# Mutating a nanobody against a CENP-V/GFA domain protein

The target was a CENP-V/GFA domain-containing protein from Pseudomonadota: MSRSGGCLCGKVRYEAKADPMMTGVCHCKNCQKQAGSAFSTLAAFQKADLSFSGEMSLYEDSDTDTGNTVKRFFCGTCGSPLYSQVPAQPDMAYLKTGTLDDTEGFVAMFHCWSSTKQDWVELNPDVPAFEQNPPG

The starting nanobody, numbered sequentially rather than by an antibody scheme: EVQLVESGGGLVQPGRSLTLSCAASGFLVSKAAMTWYRQAPGKQRELVAFIIPSIIEYADSVKGRFTISRDNAKNSIYLQMNSLRPEDTALYYCAALVIVSSTSLRVEQYWGQGTQVTVSS

The two are predicted to dock like this:
Amino acid sequence: MSRSGGCLCGKVRYEAKADPMMTGVCHCKNCQKQAGSAFSTLAAFQKADLSFSGEMSLYEDSDTDTGNTVKRFFCGTCGSPLYSQVPAQPDMAYLKTGTLDDTEGFVAMFHCWSSTKQDWVELNPDVPAFEQNPPG
Amino acid sequence: EVQLVESGGGLVQPGRSLTLSCAASGFLVSKAAMTWYRQAPGKQRELVAFIIPSIIEYADSVKGRFTISRDNAKNSIYLQMNSLRPEDTALYYCAALVIVSSTSLRVEQYWGQGTQVTVSS
């Protein structure tokens, strides 16, 4: 029993063998551009719990709102973003949940970068929203 | 079956402290997003404190006075409330967001029944 997914063209596939640590939505501008969307939906996995087949391309995004470099892995053939990795948490992968085979029932446990959220997007007020990255 | 049971509420004088507990069954608090909410009569529900594995956050009105914590062995979360004020009077309840599917990221939300905190002279 595991979660599976992949890129649009099928060249990159993955399997997650454990639950993620958390689910969330990022509203930062770089995530908006990379996702081609108003926000990015993500789930944080231990990298050791993810198994990838097929080759991904890497974009090292050093012009972020925090000044930190974000490693953004995507399929070089079809452009689908797969996951991101940040320097502060090198053992974590932030999986782009839109690439899952089964996307039913997603709920964000929190929102980050609400300071750059697109104005038409409405947030559930019962869900924590951080103006930037959560502390810690 | 999932249950959240709050306890520890009561009537206290301003300036005093109180500890609320929320005992969970049917899931592990260590794997959930856990939140304390409060609702005073005639007011909208308000998030007070939030905890997941590496993230804790508080409402501005309680920062420095309230502390959320987790005890994995007792499968419980706590809210330590110090320097209580009359405006902290509310029904306090815990909630959980829990991943319930092994093939998707389906999340279910569960609510406790609440425990009343009254801060009055």

All structures and binding effects described here come from computation, not experiment.

## F50L

Predicted affinity decreased with F50L in CDR2. The phenylalanine had rested against target P128, and leucine kept that contact while also reaching target F130. The contacts did not explain the drop, though a flat aromatic ring may suit the proline better.

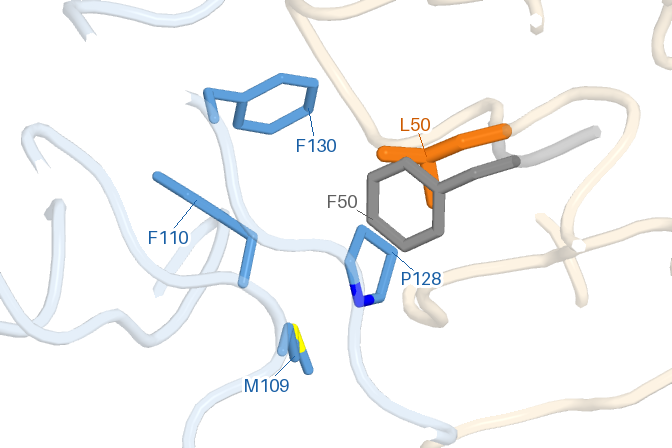
F50L, with the old side chain in gray, the new one in orange, and target M109, F110, P128 and F130 in blue. In every panel, a dashed line is a polar contact in that particular model; a bond that most other predictions lack is treated as absent in the text.

## L105V and Q109K

Together, the CDR3 mutations L105V and Q109K were predicted to be beneficial, and both entered the parent sequence. Leucine had touched target R3, P20, T97, L100 and F106, whereas the smaller, still hydrophobic valine kept only T97 and L100. Glutamine had no steady partner, and lysine just grazed target D126. An easier fit or charge attraction may have helped, but neither mutation was tested alone.

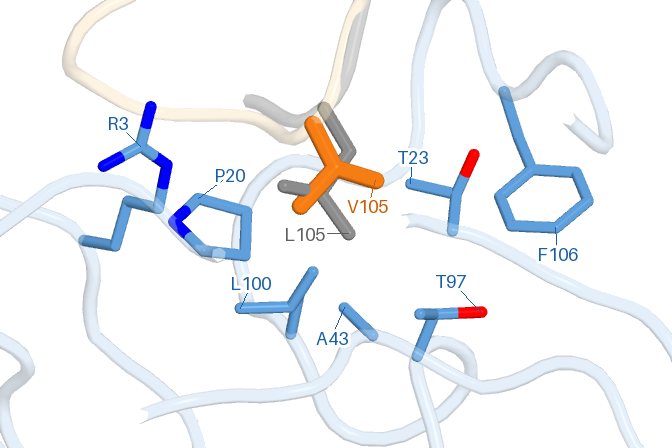
L105V among target R3, P20, T97, L100 and F106.

## E57G and R106Y

The candidate pairing E57G in CDR2 with R106Y in CDR3 scored below the parent sequence. Glycine, lacking a side chain, nearly lost glutamate's contact with target F130, while tyrosine lay against target G105 as arginine had. Either mutation could have contributed.

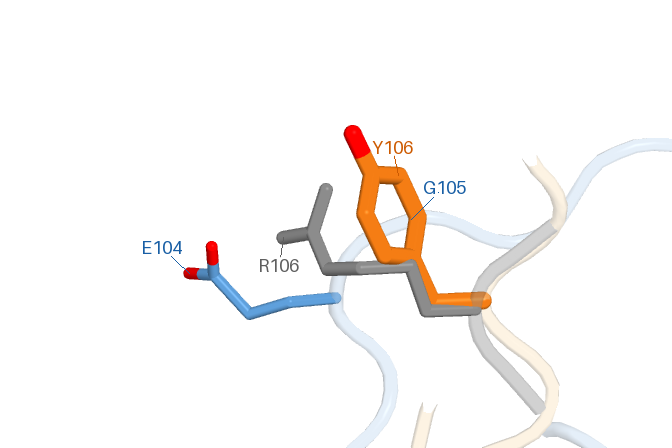
R106Y beside target E104 and G105.

## R106Y

Alone, R106Y was predicted to be strongly deleterious. Contact with target G105 persisted, but neighboring binder V107 lost its backbone hydrogen bond to that glycine. Arginine had formed a salt bridge with target E104 in the starting design, so a positive charge may suit this spot.

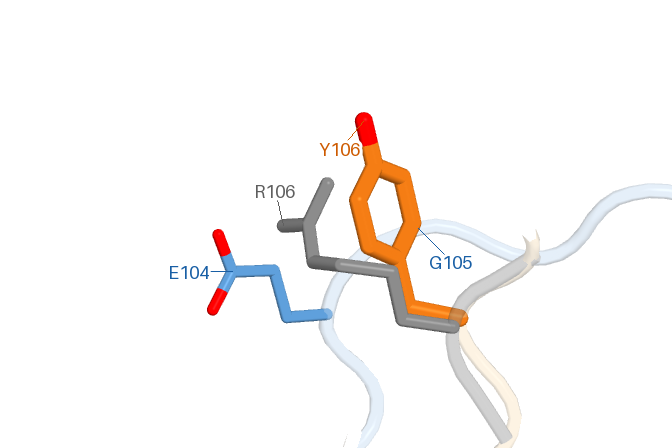
The single mutation R106Y with target E104 and G105.

## I99P

I99P in CDR3 sharply decreased predicted affinity. Isoleucine had nestled against target P20 and M109, while no reliable pose emerged with proline. Proline restricts the backbone and removes an amide hydrogen, which may have disrupted the loop's shape.

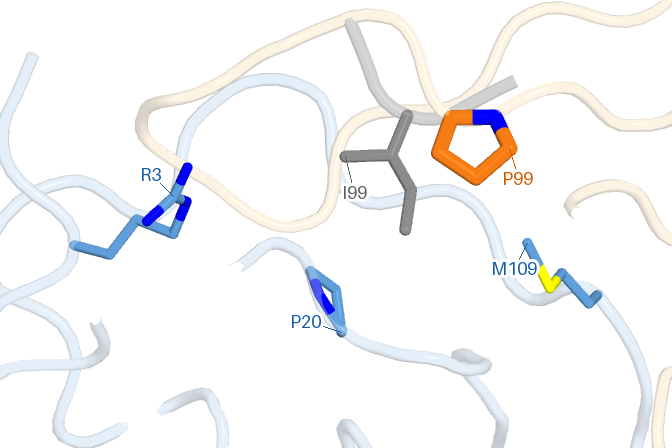
I99P with target R3, P20 and M109.

## P53V

P53V in CDR2 was predicted to be advantageous and was carried forward. Proline had touched target M21, and valine reached both M21 and M22. Nearby, binder F50 gained target F110, and binder I52 gained target M109. A branched hydrophobic side chain on a freer backbone plausibly helped CDR2 settle onto this nonpolar patch.

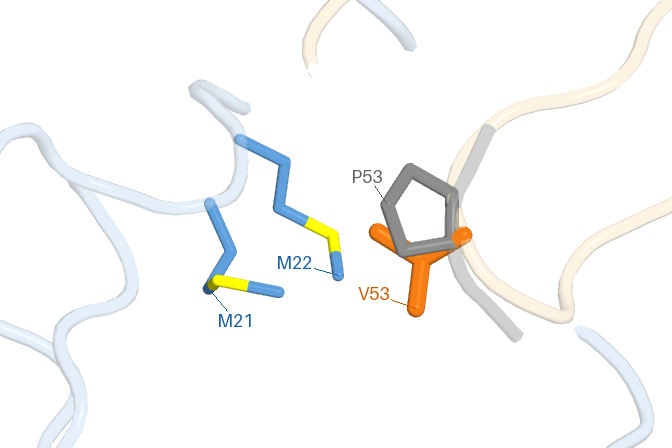
P53V next to target M21 and M22.

## S54N and V105N

Combining S54N in CDR2 with V105N in CDR3 was predicted to be severely damaging. Binder position 54 stayed peripheral, brushing target G136 and now Q89. Position 105 left target T97 and L100 to hydrogen-bond with the backbone of target M1. A polar amide probably suited the hydrophobic site poorly, although the two effects were not separated.

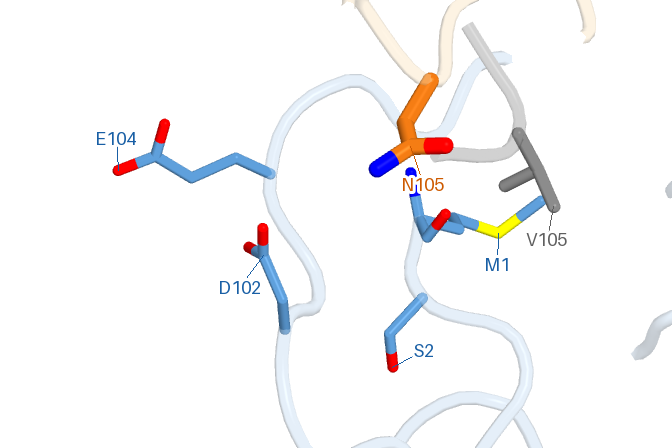
V105N with target M1, S2, D102 and E104, the old binder superimposed on the new pose.

## S101W and V105M

With S101W and V105M in CDR3, the candidate scored far below the parent sequence. Tryptophan kept serine's backbone hydrogen bond to target R3 and spread across target A16, D19, P20, F45 and L100. Methionine traded target T97 and L100 for P20, T23, A43 and F106. Meanwhile, binder T103 and S104 lost their hydrogen bonds to target D102 and R3, respectively, suggesting that the combined bulk displaced the loop.

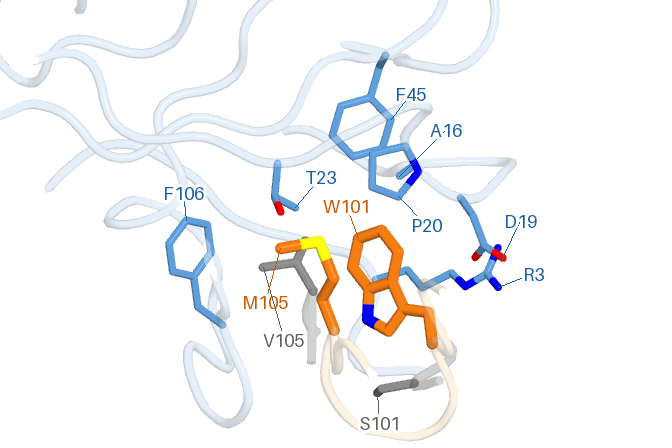
S101W and V105M amid target R3, A16, D19, P20, T23, F45 and F106.

## S102T

S102T in CDR3 was predicted to be neutral, so serine stayed. A backbone hydrogen bond with target R3 gave way to contact with target M1. Threonine adds only a methyl group, which this position apparently accommodated.

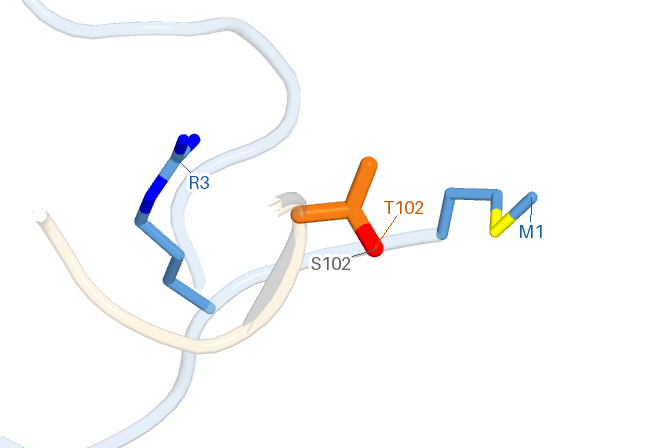
S102T near target M1 and R3.

## I99R

Predicted affinity decreased steeply with I99R. Arginine hydrogen-bonded to the backbone of target P20 but gave up isoleucine's nonpolar contacts with P20 and M109. Binder I55 also lost target F110, and binder T103 and S104 let go of target D102. A long, charged side chain seemed a poor match here.

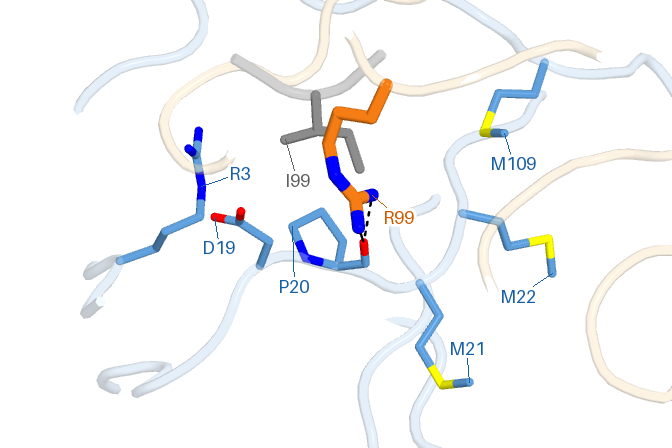
I99R with target D19, P20, M21, M22 and M109.

## I99V

The more conservative I99V was predicted to be tolerated, scoring about level with the parent sequence, which kept isoleucine. Valine held on to target P20 and exchanged M109 for D19. Its similar branched, nonpolar shape probably let it do much the same job.

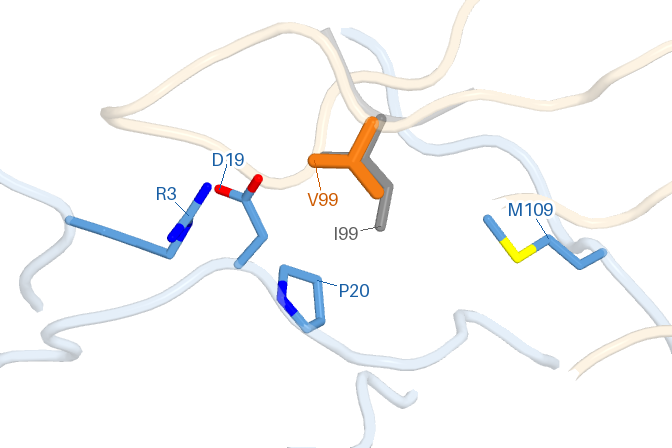
I99V alongside target R3, D19, P20 and M109.

## R106Y on the V53 background

Repeated on the parent sequence that now carried V53, R106Y was again predicted to be highly damaging. Tyrosine kept the contact with target G105 and added target E104. This time the backbone hydrogen bond from binder V107 survived, so its loss could not be the general explanation. Removing a positive charge near an acidic target loop remained a plausible one.

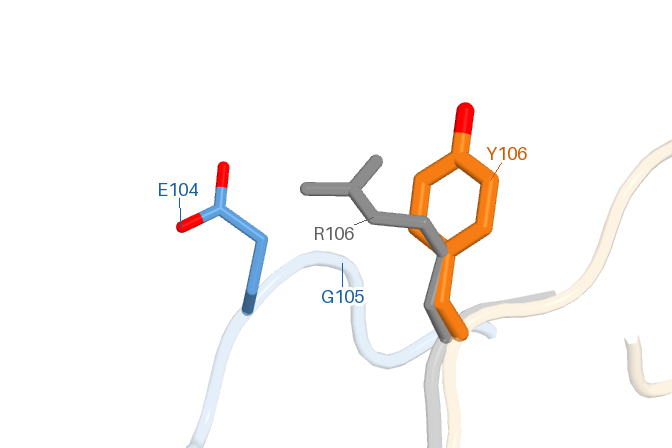
R106Y shown against target E104 and G105.

## S102F

S102F scored below the parent sequence. Phenylalanine preserved the backbone hydrogen bond with target R3, but its ring found no steady partner. The contacts offered no clear cause, though a large hydrophobic group left unpaired may be a liability.

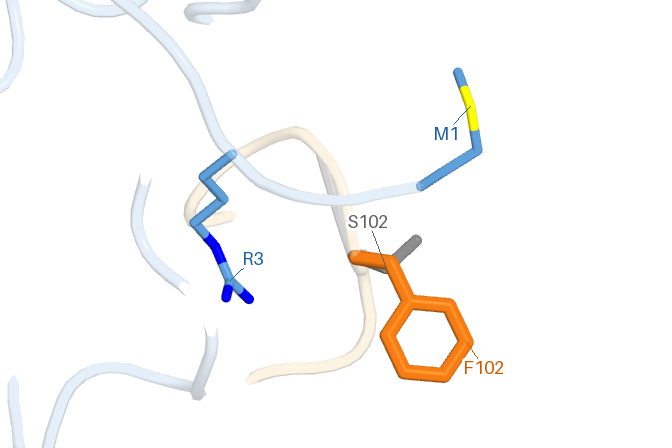
S102F beside target M1 and R3.

## S102N

S102N was predicted to be deleterious. In place of serine's backbone pairing with target R3, asparagine touched target M1 and hydrogen-bonded to R3 and D19. However, binder S101 and S104 lost their backbone bonds to target R3, and binder T103 lost its bond to target D102. The new interactions seemed to come at the neighbors' expense.

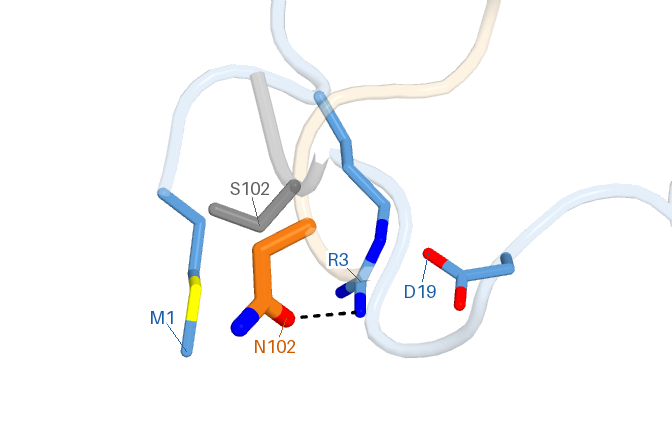
S102N with target M1, R3 and D19.

## I99S and R106Y

Predicted affinity decreased when I99S accompanied R106Y. Serine touched target D19 instead of P20 and M109, and tyrosine lay against target G105 and V107. The binder's own V107 lost its backbone bond to target G105. The drop was milder than for R106Y alone, so this candidate did not show that serine itself was harmful.

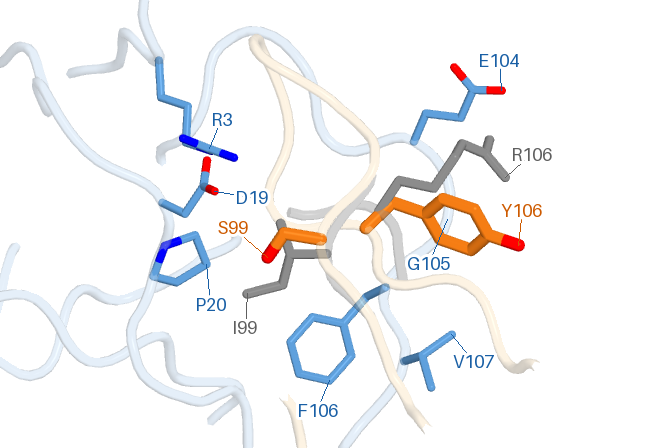
I99S and R106Y with target D19, P20, E104, G105 and V107.

## T103R and K109L

The CDR3 pair T103R and K109L scored far below the parent sequence. Arginine replaced threonine's hydrogen bond to target D102 with contact to target M1, while leucine, like lysine, only skimmed target D126. Over in CDR2, binder I55 lost target F110 and F130, hinting at a wider shift that could not be assigned to either mutation.

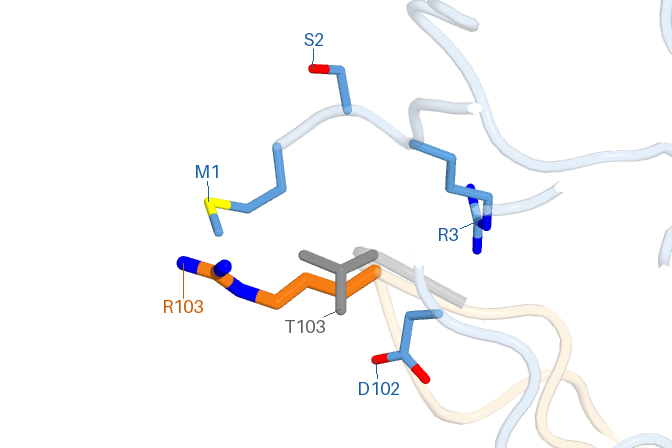
T103R near target M1, S2, R3 and D102.

## T103P

T103P increased predicted affinity and was kept. Proline also gave up the hydrogen bond to target D102 and leaned on target M1. A backbone bond to target R3 moved from binder S101 to V100, binder L97 and I99 gained target V107 and D19, respectively, and binder V105 lost target T97. Proline may have stabilized a useful turn at this point in CDR3.

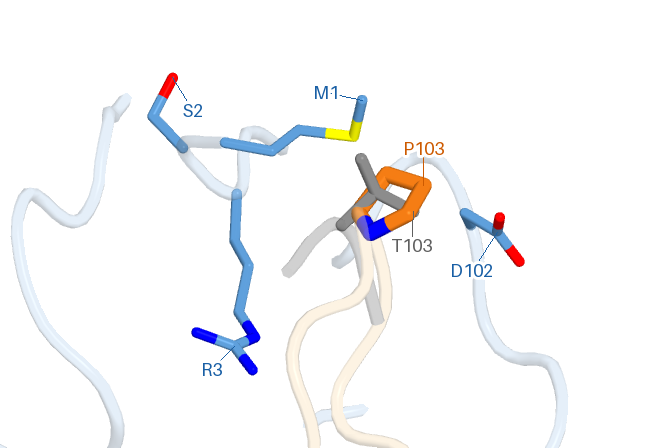
T103P with target M1, S2, R3 and D102.

## L105V, Q109K, P53V and T103P together

The best candidate carried these four mutations and scored far above the starting design, with a confidently predicted interface.

Its sequence: EVQLVESGGGLVQPGRSLTLSCAASGFLVSKAAMTWYRQAPGKQRELVAFIIVSIIEYADSVKGRFTISRDNAKNSIYLQMNSLRPEDTALYYCAALVIVSSPSVRVEKYWGQGTQVTVSS

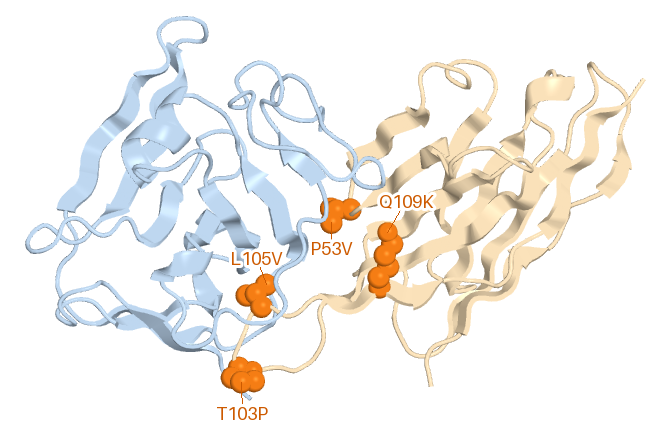
The final complex, with the target in pale blue, the binder in pale orange and the mutated side chains as orange spheres.

## What this target wants from a binder

The predictions favored hydrophobic side chains over target M22, M109, F110, P128 and F130. The binder supplied an aromatic F50 and branched I52, V53 and I55, supported by A33, L47 and L97. Beside that patch, framework Y37 and R45 held target D126 through a hydrogen bond and a salt bridge.

In CDR3, the models favored compact side chains and a backbone able to hydrogen-bond with target R3 and G105. That meant isoleucine or valine at binder position 99, against target P20, then serine or threonine at 102 and proline at 103. Arginine was preferred to tyrosine at 106, next to target E104. Valine at 105, near target L100, and lysine at 109 were supported only as a pair.

The predictions argued against leucine at binder position 50, proline or arginine at 99, and phenylalanine or asparagine at 102. Candidates with added bulk at 101 and 105, asparagine at 105 or arginine at 103 also fared badly, though each carried two mutations. Extra contacts alone were a poor guide to predicted affinity, especially when they came at the cost of the loop's existing hydrogen bonds.